The site on this type II toxin-antitoxin system RelE/ParE family toxin from Roseateles poses a mixed chemical problem. A binder must satisfy the backbone hydrogen bonds of an exposed strand edge, cover nonpolar side chains on the neighboring helices, and accommodate the charged residues around them.

Target sequence: MRFALSTQAFHDLAAILDRIRAENPLAAERYGRLFRRTFGTLAAMPGIGTRADGAGTLEFTFQRNYRIVYRPAGSTIWITRVVHVARMRSHALGSG

Starting design, a 64-residue minibinder: DRLEREFEERRAEVERIFRLMGDVEFTLEARPVLSGGSRRVIFTLKLRDDDGTVTEVIVELPLR

The two are predicted to dock like this:
């Protein structure tokens, strides 16, 4: 199976893992493995994502805080973004 | 010379990130590309998991 990271997606991933590593190096390794396996799963089963914009772009939420944006292209998926998404739009919204 | 330094920086960046992605053995090949008036490098990695599964990963990065 095969996946590709666009320039932006690679930099997104690098920034995420580096931020995690600054807090806890072992967590960064754990998340690194989880991202890798998730990308592989998406490459094998691209249809588990949901439509992002209706133009062949899909998204998959990973660990409730990360959105992986990708598109299938033949036997390869192209990961275009990895976005850190606040689980809630802040506690201010949750406190109501 | 300058181009070689930029290439090695990109290679080092890719290797560093994929080392964080776990205890998988990988090989990395790089191919420079001139496309659309810009220079880029395409890294192809082959990652071998514990169960013997090989995943091919492509990373495309710009060169200056």
């Amino acid at each position: 199976m095969r996946f590709a990271l666009s320039t932006q997606a690679f930099h997104d991933l690098a920034a995420i893992l580096d931020r995690i590593r600054a807090e806890n190096p072992l967590a960064a390794e754990r998340y690194g493995r989880l991202f890798r396996r998730t990308f592989g799963t998406l490459a094998a089963m691209p249809g588990i994502g949901t439509r992002a914009d209706g133009a062949g772009t899909l998204e998959f939420t990973f660990q409730r805080n990360y959105r992986i944006v990708y598109r299938p292209a033949g036997s390869t998926i192209w990961i275009t973004r990895v976005v850190h998404v606040a689980r809630m739009r802040s506690h201010a919204l949750g406190s109501g | 010379d300058r181009l070689e330094r930029e290439f090695e920086e990109r290679r080092a960046e890719v290797e560093r990130i994929f080392r964080l992605m776990g205890d998988v053995e990988f090989t990395l090949e790089a191919r420079p590309v001139l496309s659309g008036g810009s220079r880029r490098v395409i890294f192809t990695l082959k990652l071998r998991d514990d169960d013997g599964t090989v995943t091919e990963v492509i990373v495309e990065l710009p060169l200056r």

Every gain, loss or unchanged result described here is estimated by computation rather than measured, as is every structure.

In the starting model, the binder's third strand pairs with the target's N-terminal strand. Its helix lies across target Phe10, Leu13, Ala14 and Leu17, and its second strand reaches target Arg36. Each variant is made from the running best and compared with it.

## Variant 1: positions 20 and 62

L20Q + P62K is predicted to be neutral. On the binder's helix, Leu20 rests against target Leu17, whereas glutamine only skims the nearby surface. On the third strand, lysine gives up most of proline's contact with target Thr7. Neither original contact appears essential, and the starting design remains the running best.

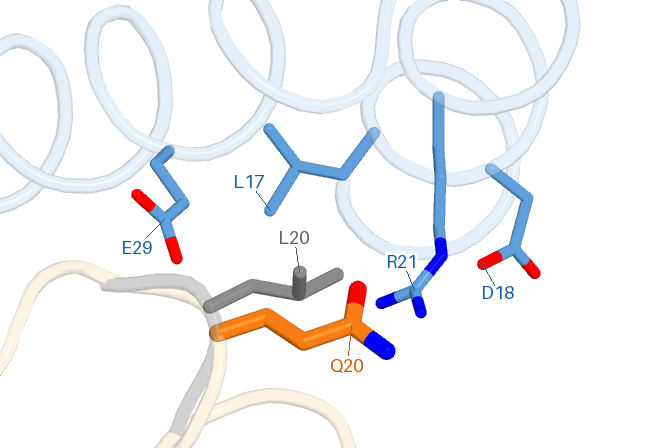
L20Q near target Leu17, Asp18, Arg21 and Glu29, with the old side chain gray, the new one orange and target residues blue. The close-ups each come from a single predicted structure, whose polar contacts are dashed; the text counts only contacts that most of the models share.

## Variant 2: positions 16 and 57

R16L + V57L is expected to reduce affinity sharply and is discarded. The binder's helix loses the salt bridge from Arg16 to target Asp18. On the third strand, Leu57 keeps valine's contact with target Phe3 and adds target Leu5. An added contact need not mean a better fit: valine's compact, β-branched shape may suit this paired strand better, although the two mutations cannot be separated here.

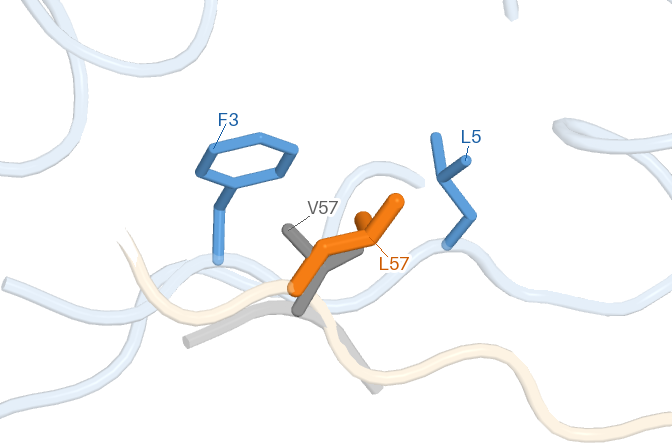
V57L beside target Phe3 and Leu5.

## Variant 3: positions 18 and 47

F18T + L47I leaves predicted affinity about the same and is not kept. Threonine on the binder's helix no longer reaches target Leu5 as Phe18 does, and binder Met21 slips away from target Phe35 and Phe39. On the second strand, isoleucine preserves leucine's contact with target Arg36. The aromatic ring at position 18 seems dispensable in this combination.

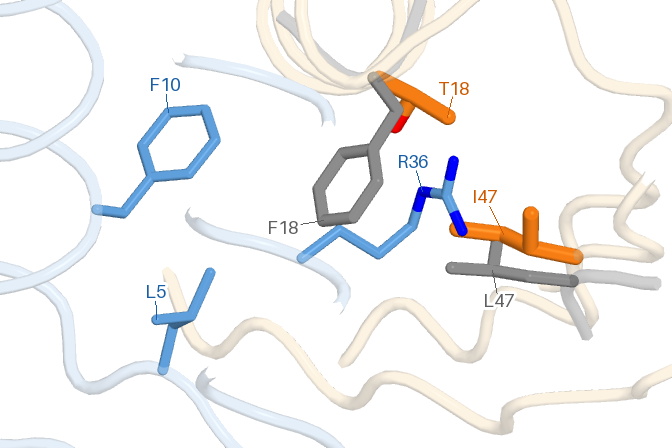
L47I and F18T with target Leu5, Phe10 and Arg36.

## Variant 4: positions 17 and 49

I17S + D49N is predicted to be deleterious, so the running best stands. Binder Ile17 covers target Phe10 and Ala14 from the helix, but the small, polar serine reaches only Phe10. On the second strand, asparagine turns the salt bridge between binder Asp49 and target Arg36 into a hydrogen bond. Either the reduced nonpolar coverage or the lost charge could be responsible.

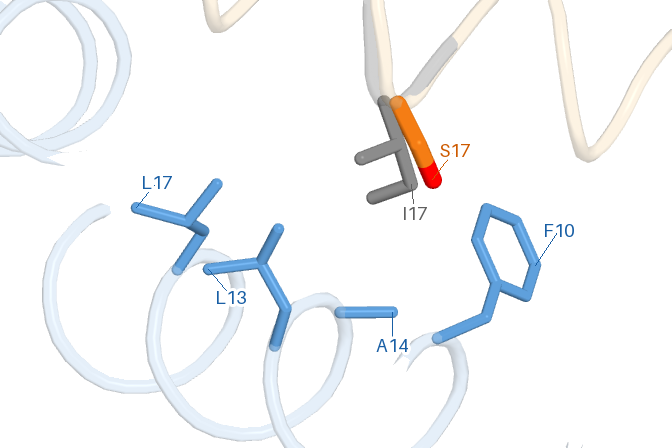
I17S facing target Phe10, Leu13, Ala14 and Leu17.

## Variant 5: positions 16 and 17

R16F + I17A is expected to reduce affinity and is set aside. Binder Phe16 leans on target Arg21 in place of the salt bridge to target Asp18. Alanine at position 17, like serine, touches target Phe10 but misses Ala14. Both variants that shrink this residue fare worse, which suggests that it needs bulk, though each carries a second mutation.

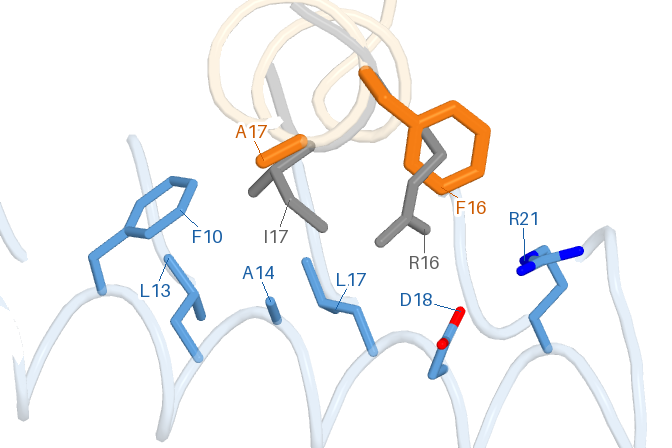
I17A and R16F with target Phe10, Leu13, Ala14, Leu17, Asp18 and Arg21.

## Variant 6: positions 17 and 32

I17L + P32I is expected to enhance affinity and becomes the running best. Leucine at binder position 17 retains target Phe10 and Ala14 and also reaches target Leu13. It has isoleucine's volume but branches farther from the backbone, which may fit this patch better. Position 32 makes no steady target contact, yet replacing proline could help the binder's first strand, so the credit cannot be assigned to either mutation alone.

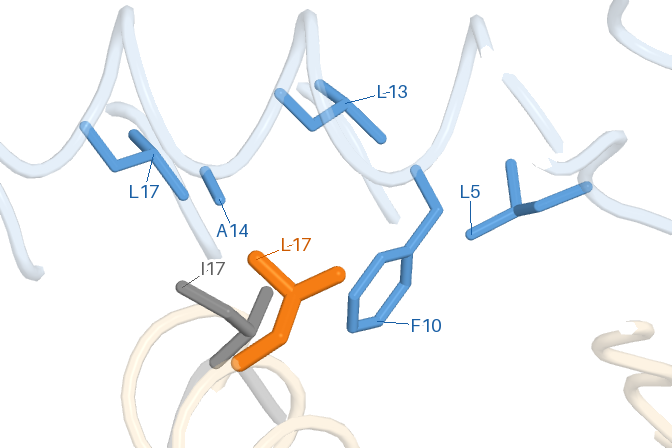
I17L among target Leu5, Phe10, Leu13, Ala14 and Leu17.

## Variant 7: positions 49 and 60

The predicted effect of D49S + E60D is neutral, and neither mutation is retained. Binder Ser49 only grazes target Arg36, losing the salt bridge. On the third strand, Asp60 meets target Trp78 and pairs through its backbone with target Leu5 and Thr7, while binder Arg40 gains a hydrogen bond to Thr7. These changes may cancel, or each may matter little.

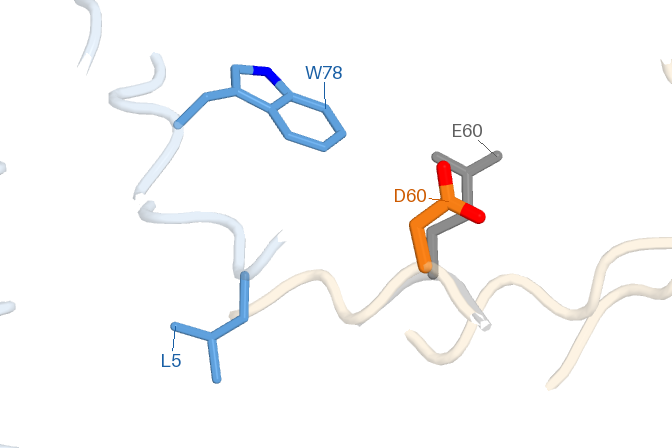
E60D near target Leu5 and Trp78.

## Variant 8: positions 55 and 59

T55S + V59T is predicted to be deleterious and is dropped. Both positions lie on the binder's third strand. Ser55 loses threonine's contact with target Phe3 and scarcely reaches target Met1. Thr59 hydrogen-bonds to the backbone of target Leu5, but forfeits valine's nonpolar contacts with Leu5 and Phe10. Threonine and valine are similar in shape, so placing a hydroxyl in this greasy patch is a plausible cost.

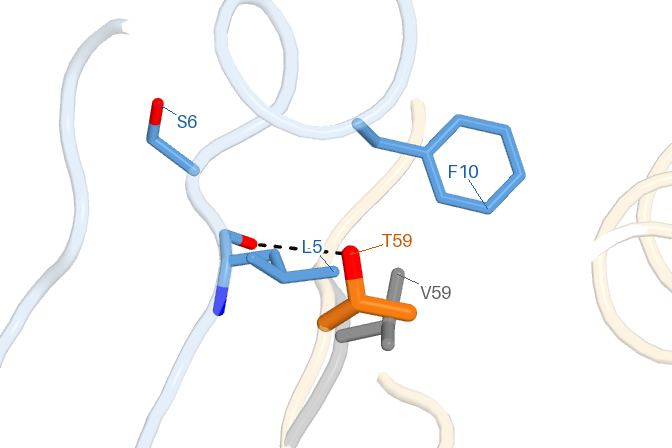
V59T beside target Leu5, Ser6 and Phe10.

## Variant 9: positions 55 and 61

T55F + L61Y is expected to reduce affinity, leaving the running best unchanged. On the binder's third strand, Phe55 keeps target Met1 but exchanges target Phe3 for Arg36. Tyr61 preserves leucine's contacts with target Thr7 and Phe10 and adds a hydrogen bond to target His11. With further polar contacts appearing elsewhere, the contacts do not readily explain the result, although losing Phe3 at position 55 echoes the previous variant.

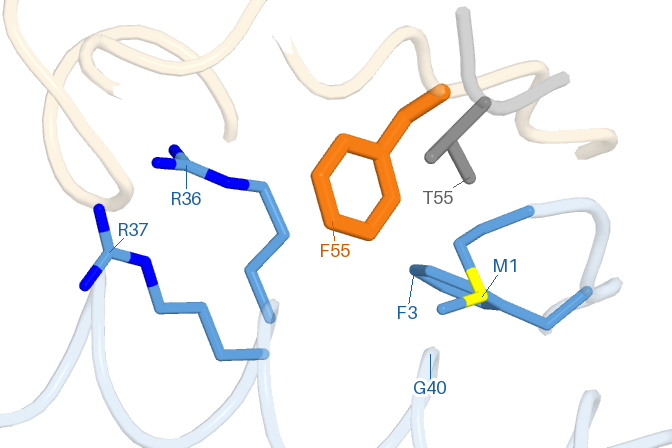
T55F with target Met1, Phe3, Arg36, Arg37 and Gly40.

## Variant 10: positions 16 and 20

R16E + L20A is predicted to be neutral and is not carried forward. Reversing the charge at binder position 16 removes the salt bridge to target Asp18, and Ala20 withdraws from target Leu17. This exposed edge of the helix may contribute little, unless the two mutations offset each other. Loss of the salt bridge alone is therefore an unlikely explanation for variant 2.

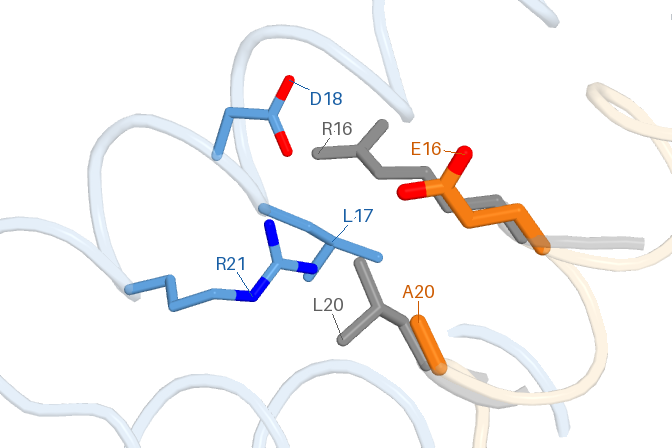
L20A and R16E near target Leu17, Asp18 and Arg21.

## Variant 11: positions 20 and 24

L20A + V24E is predicted to be beneficial, and both mutations enter the running best. Binder Ala20 only brushes target Leu17. In the loop after the helix, Glu24 abandons valine's contact with target Arg36, and neighboring binder Asp23 now forms a salt bridge with that arginine. Binder Met21 loses its backbone hydrogen bond to Arg36 and its contact with target Phe35. Since L20A also occurs in a neutral variant, the loop change may supply the gain, but no variant isolates it.

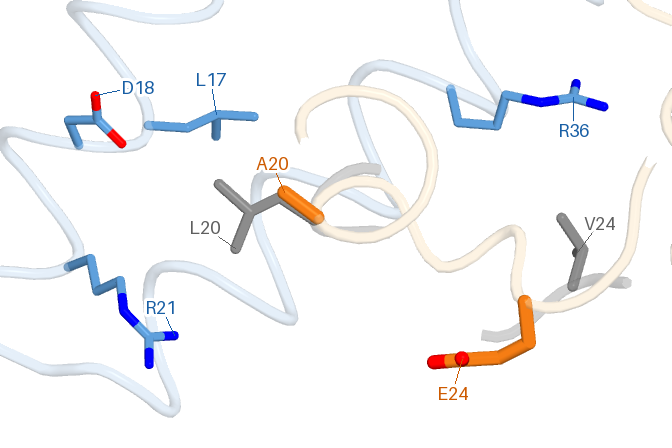
L20A and V24E with target Leu17, Asp18, Arg21 and Arg36.

## Variant 12: positions 16 and 61

R16L + L61V is expected to reduce affinity and is rejected. The binder's helix again loses its salt bridge to target Asp18. On the third strand, the shorter Val61 still touches target Phe10 but no longer spans to Thr7. Leucine's reach may matter here, although a nonpolar residue at position 16 could carry its own cost.

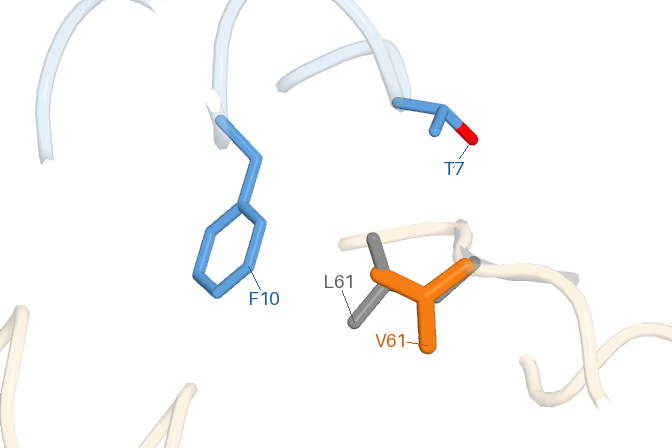
L61V beside target Thr7 and Phe10.

## Variant 13: positions 49 and 60

With D49N + E60Q, predicted affinity is essentially unchanged, and so the running best stays. Binder Asn49 again replaces a salt bridge to target Arg36 with a hydrogen bond. Binder Gln60 loses backbone pairing with target Leu5 and Thr7, but keeps another hydrogen bond to Thr7 and meets target Trp78. Tolerance of D49N points toward I17S as the problem in variant 4, though binder Asp23 now offers Arg36 another charged partner.

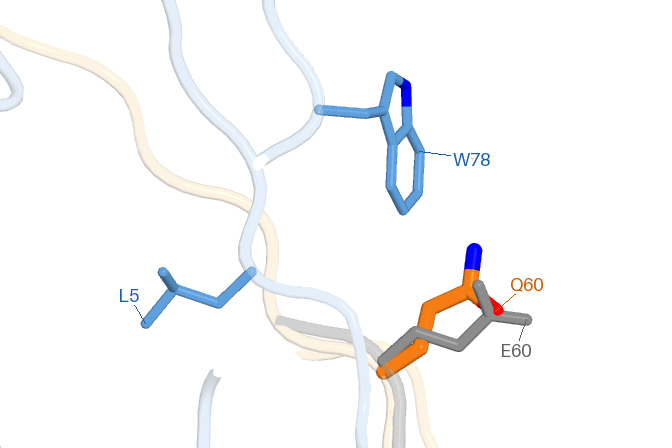
E60Q near target Leu5 and Trp78.

## Variant 14: positions 18 and 20

F18L + A20H is predicted to be strongly deleterious and is discarded. On the binder's helix, His20 goes beyond alanine's light touch, lying against target Leu17 and Arg21 and hydrogen-bonding to Asp18. Meanwhile, both binder Leu18 and binder Val59 lose contact with target Leu5. Removing Phe18 is tolerated in variant 3, so the damage may come from uncovering Leu5 more fully, or from histidine shifting how the helix sits.

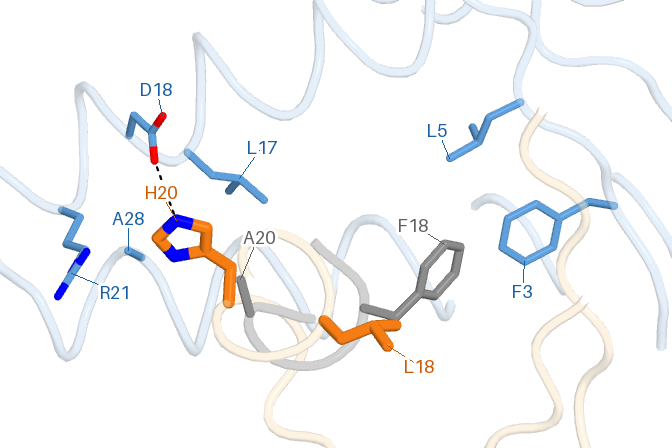
A20H and F18L with target Phe3, Leu5, Leu17, Asp18, Arg21 and Ala28.

## Variant 15: positions 1 and 15

D1S + E15I is expected to enhance affinity and becomes the running best. Neither the binder's N-terminal residue nor helix position 15 steadily touches the target, before or after mutation, so the contacts do not explain the gain. An indirect effect on the binder's fold or net charge is possible.

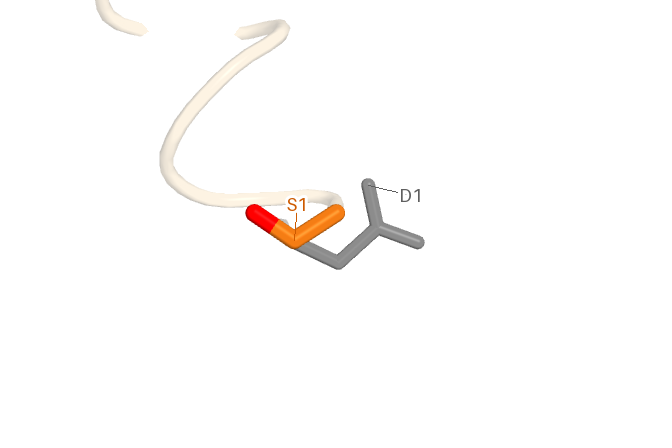
D1S, with no target residue close enough to be drawn.

## Variant 16: positions 7 and 23

F7A + D23A is predicted to be neutral and is not adopted. Binder helix position 7 has no steady target contact in either form. In the loop, Ala23 loses the salt bridge but nestles against target Arg36, while the backbones of binder Met21 and Gly22 form hydrogen bonds to that arginine. The loop seems able to hold Arg36 in more than one way.

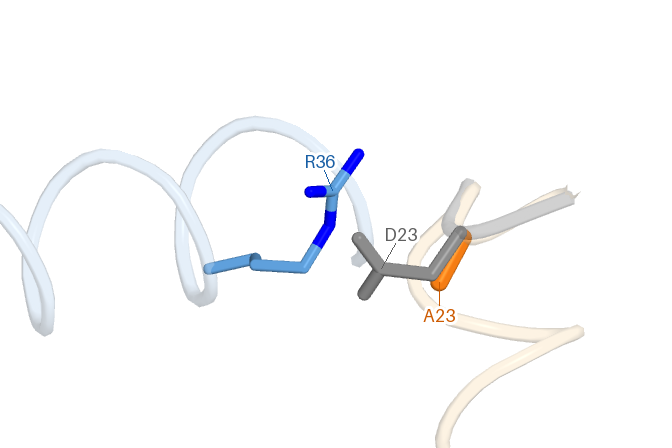
D23A beside target Arg36.

## The final design and what the target favors

The overall best is variant 15, which carries D1S + E15I + I17L + L20A + V24E + P32I. Together these mutations are expected to enhance affinity greatly over the start, and the interface is modelled with confidence.

Final sequence: SRLEREFEERRAEVIRLFRAMGDEEFTLEARIVLSGGSRRVIFTLKLRDDDGTVTEVIVELPLR

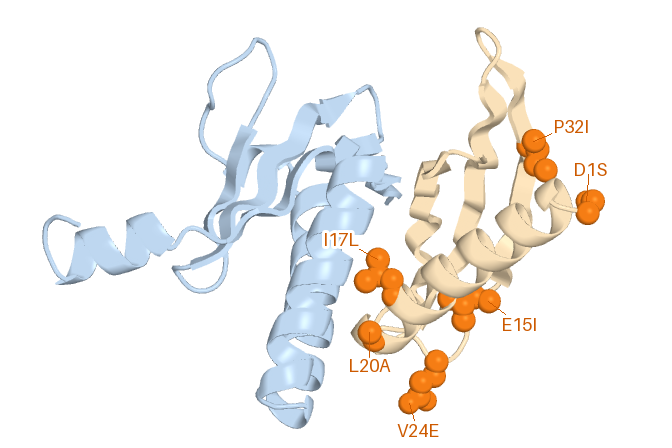
The whole final complex, with the target pale blue, the binder pale orange and side chains that differ from the start as orange spheres.

The predictions favor a binder whose positions 56, 58 and 60 pair with the target's strand edge, while medium-sized side chains cover target Phe3, Leu5, Thr7 and Phe10. Binder Thr55, Val57, Val59 and Leu61 fill that role, and every variant altering one of them fares worse, though always with two mutations at once. On the helix, the favored arrangement is a bulky aliphatic residue at position 17, with leucine spanning target Phe10, Leu13 and Ala14. Binder Met21, which is never varied, reaches target Leu13 and Phe39.

Around this core, the models favor polar partners for target Arg36, whether carboxylates such as binder Asp23 and Asp49 or backbone carbonyls. A small residue suffices at binder position 20, and positions 49, 60 and 62 tolerate the substitutions tried. The predictions argue against small residues at 17, a polar one at 59, paired aromatics at 55 and 61, nonpolar replacements for Arg16, and histidine at 20 combined with leucine at 18. They favor keeping the target's nonpolar patch covered over adding hydrogen bonds at its rim.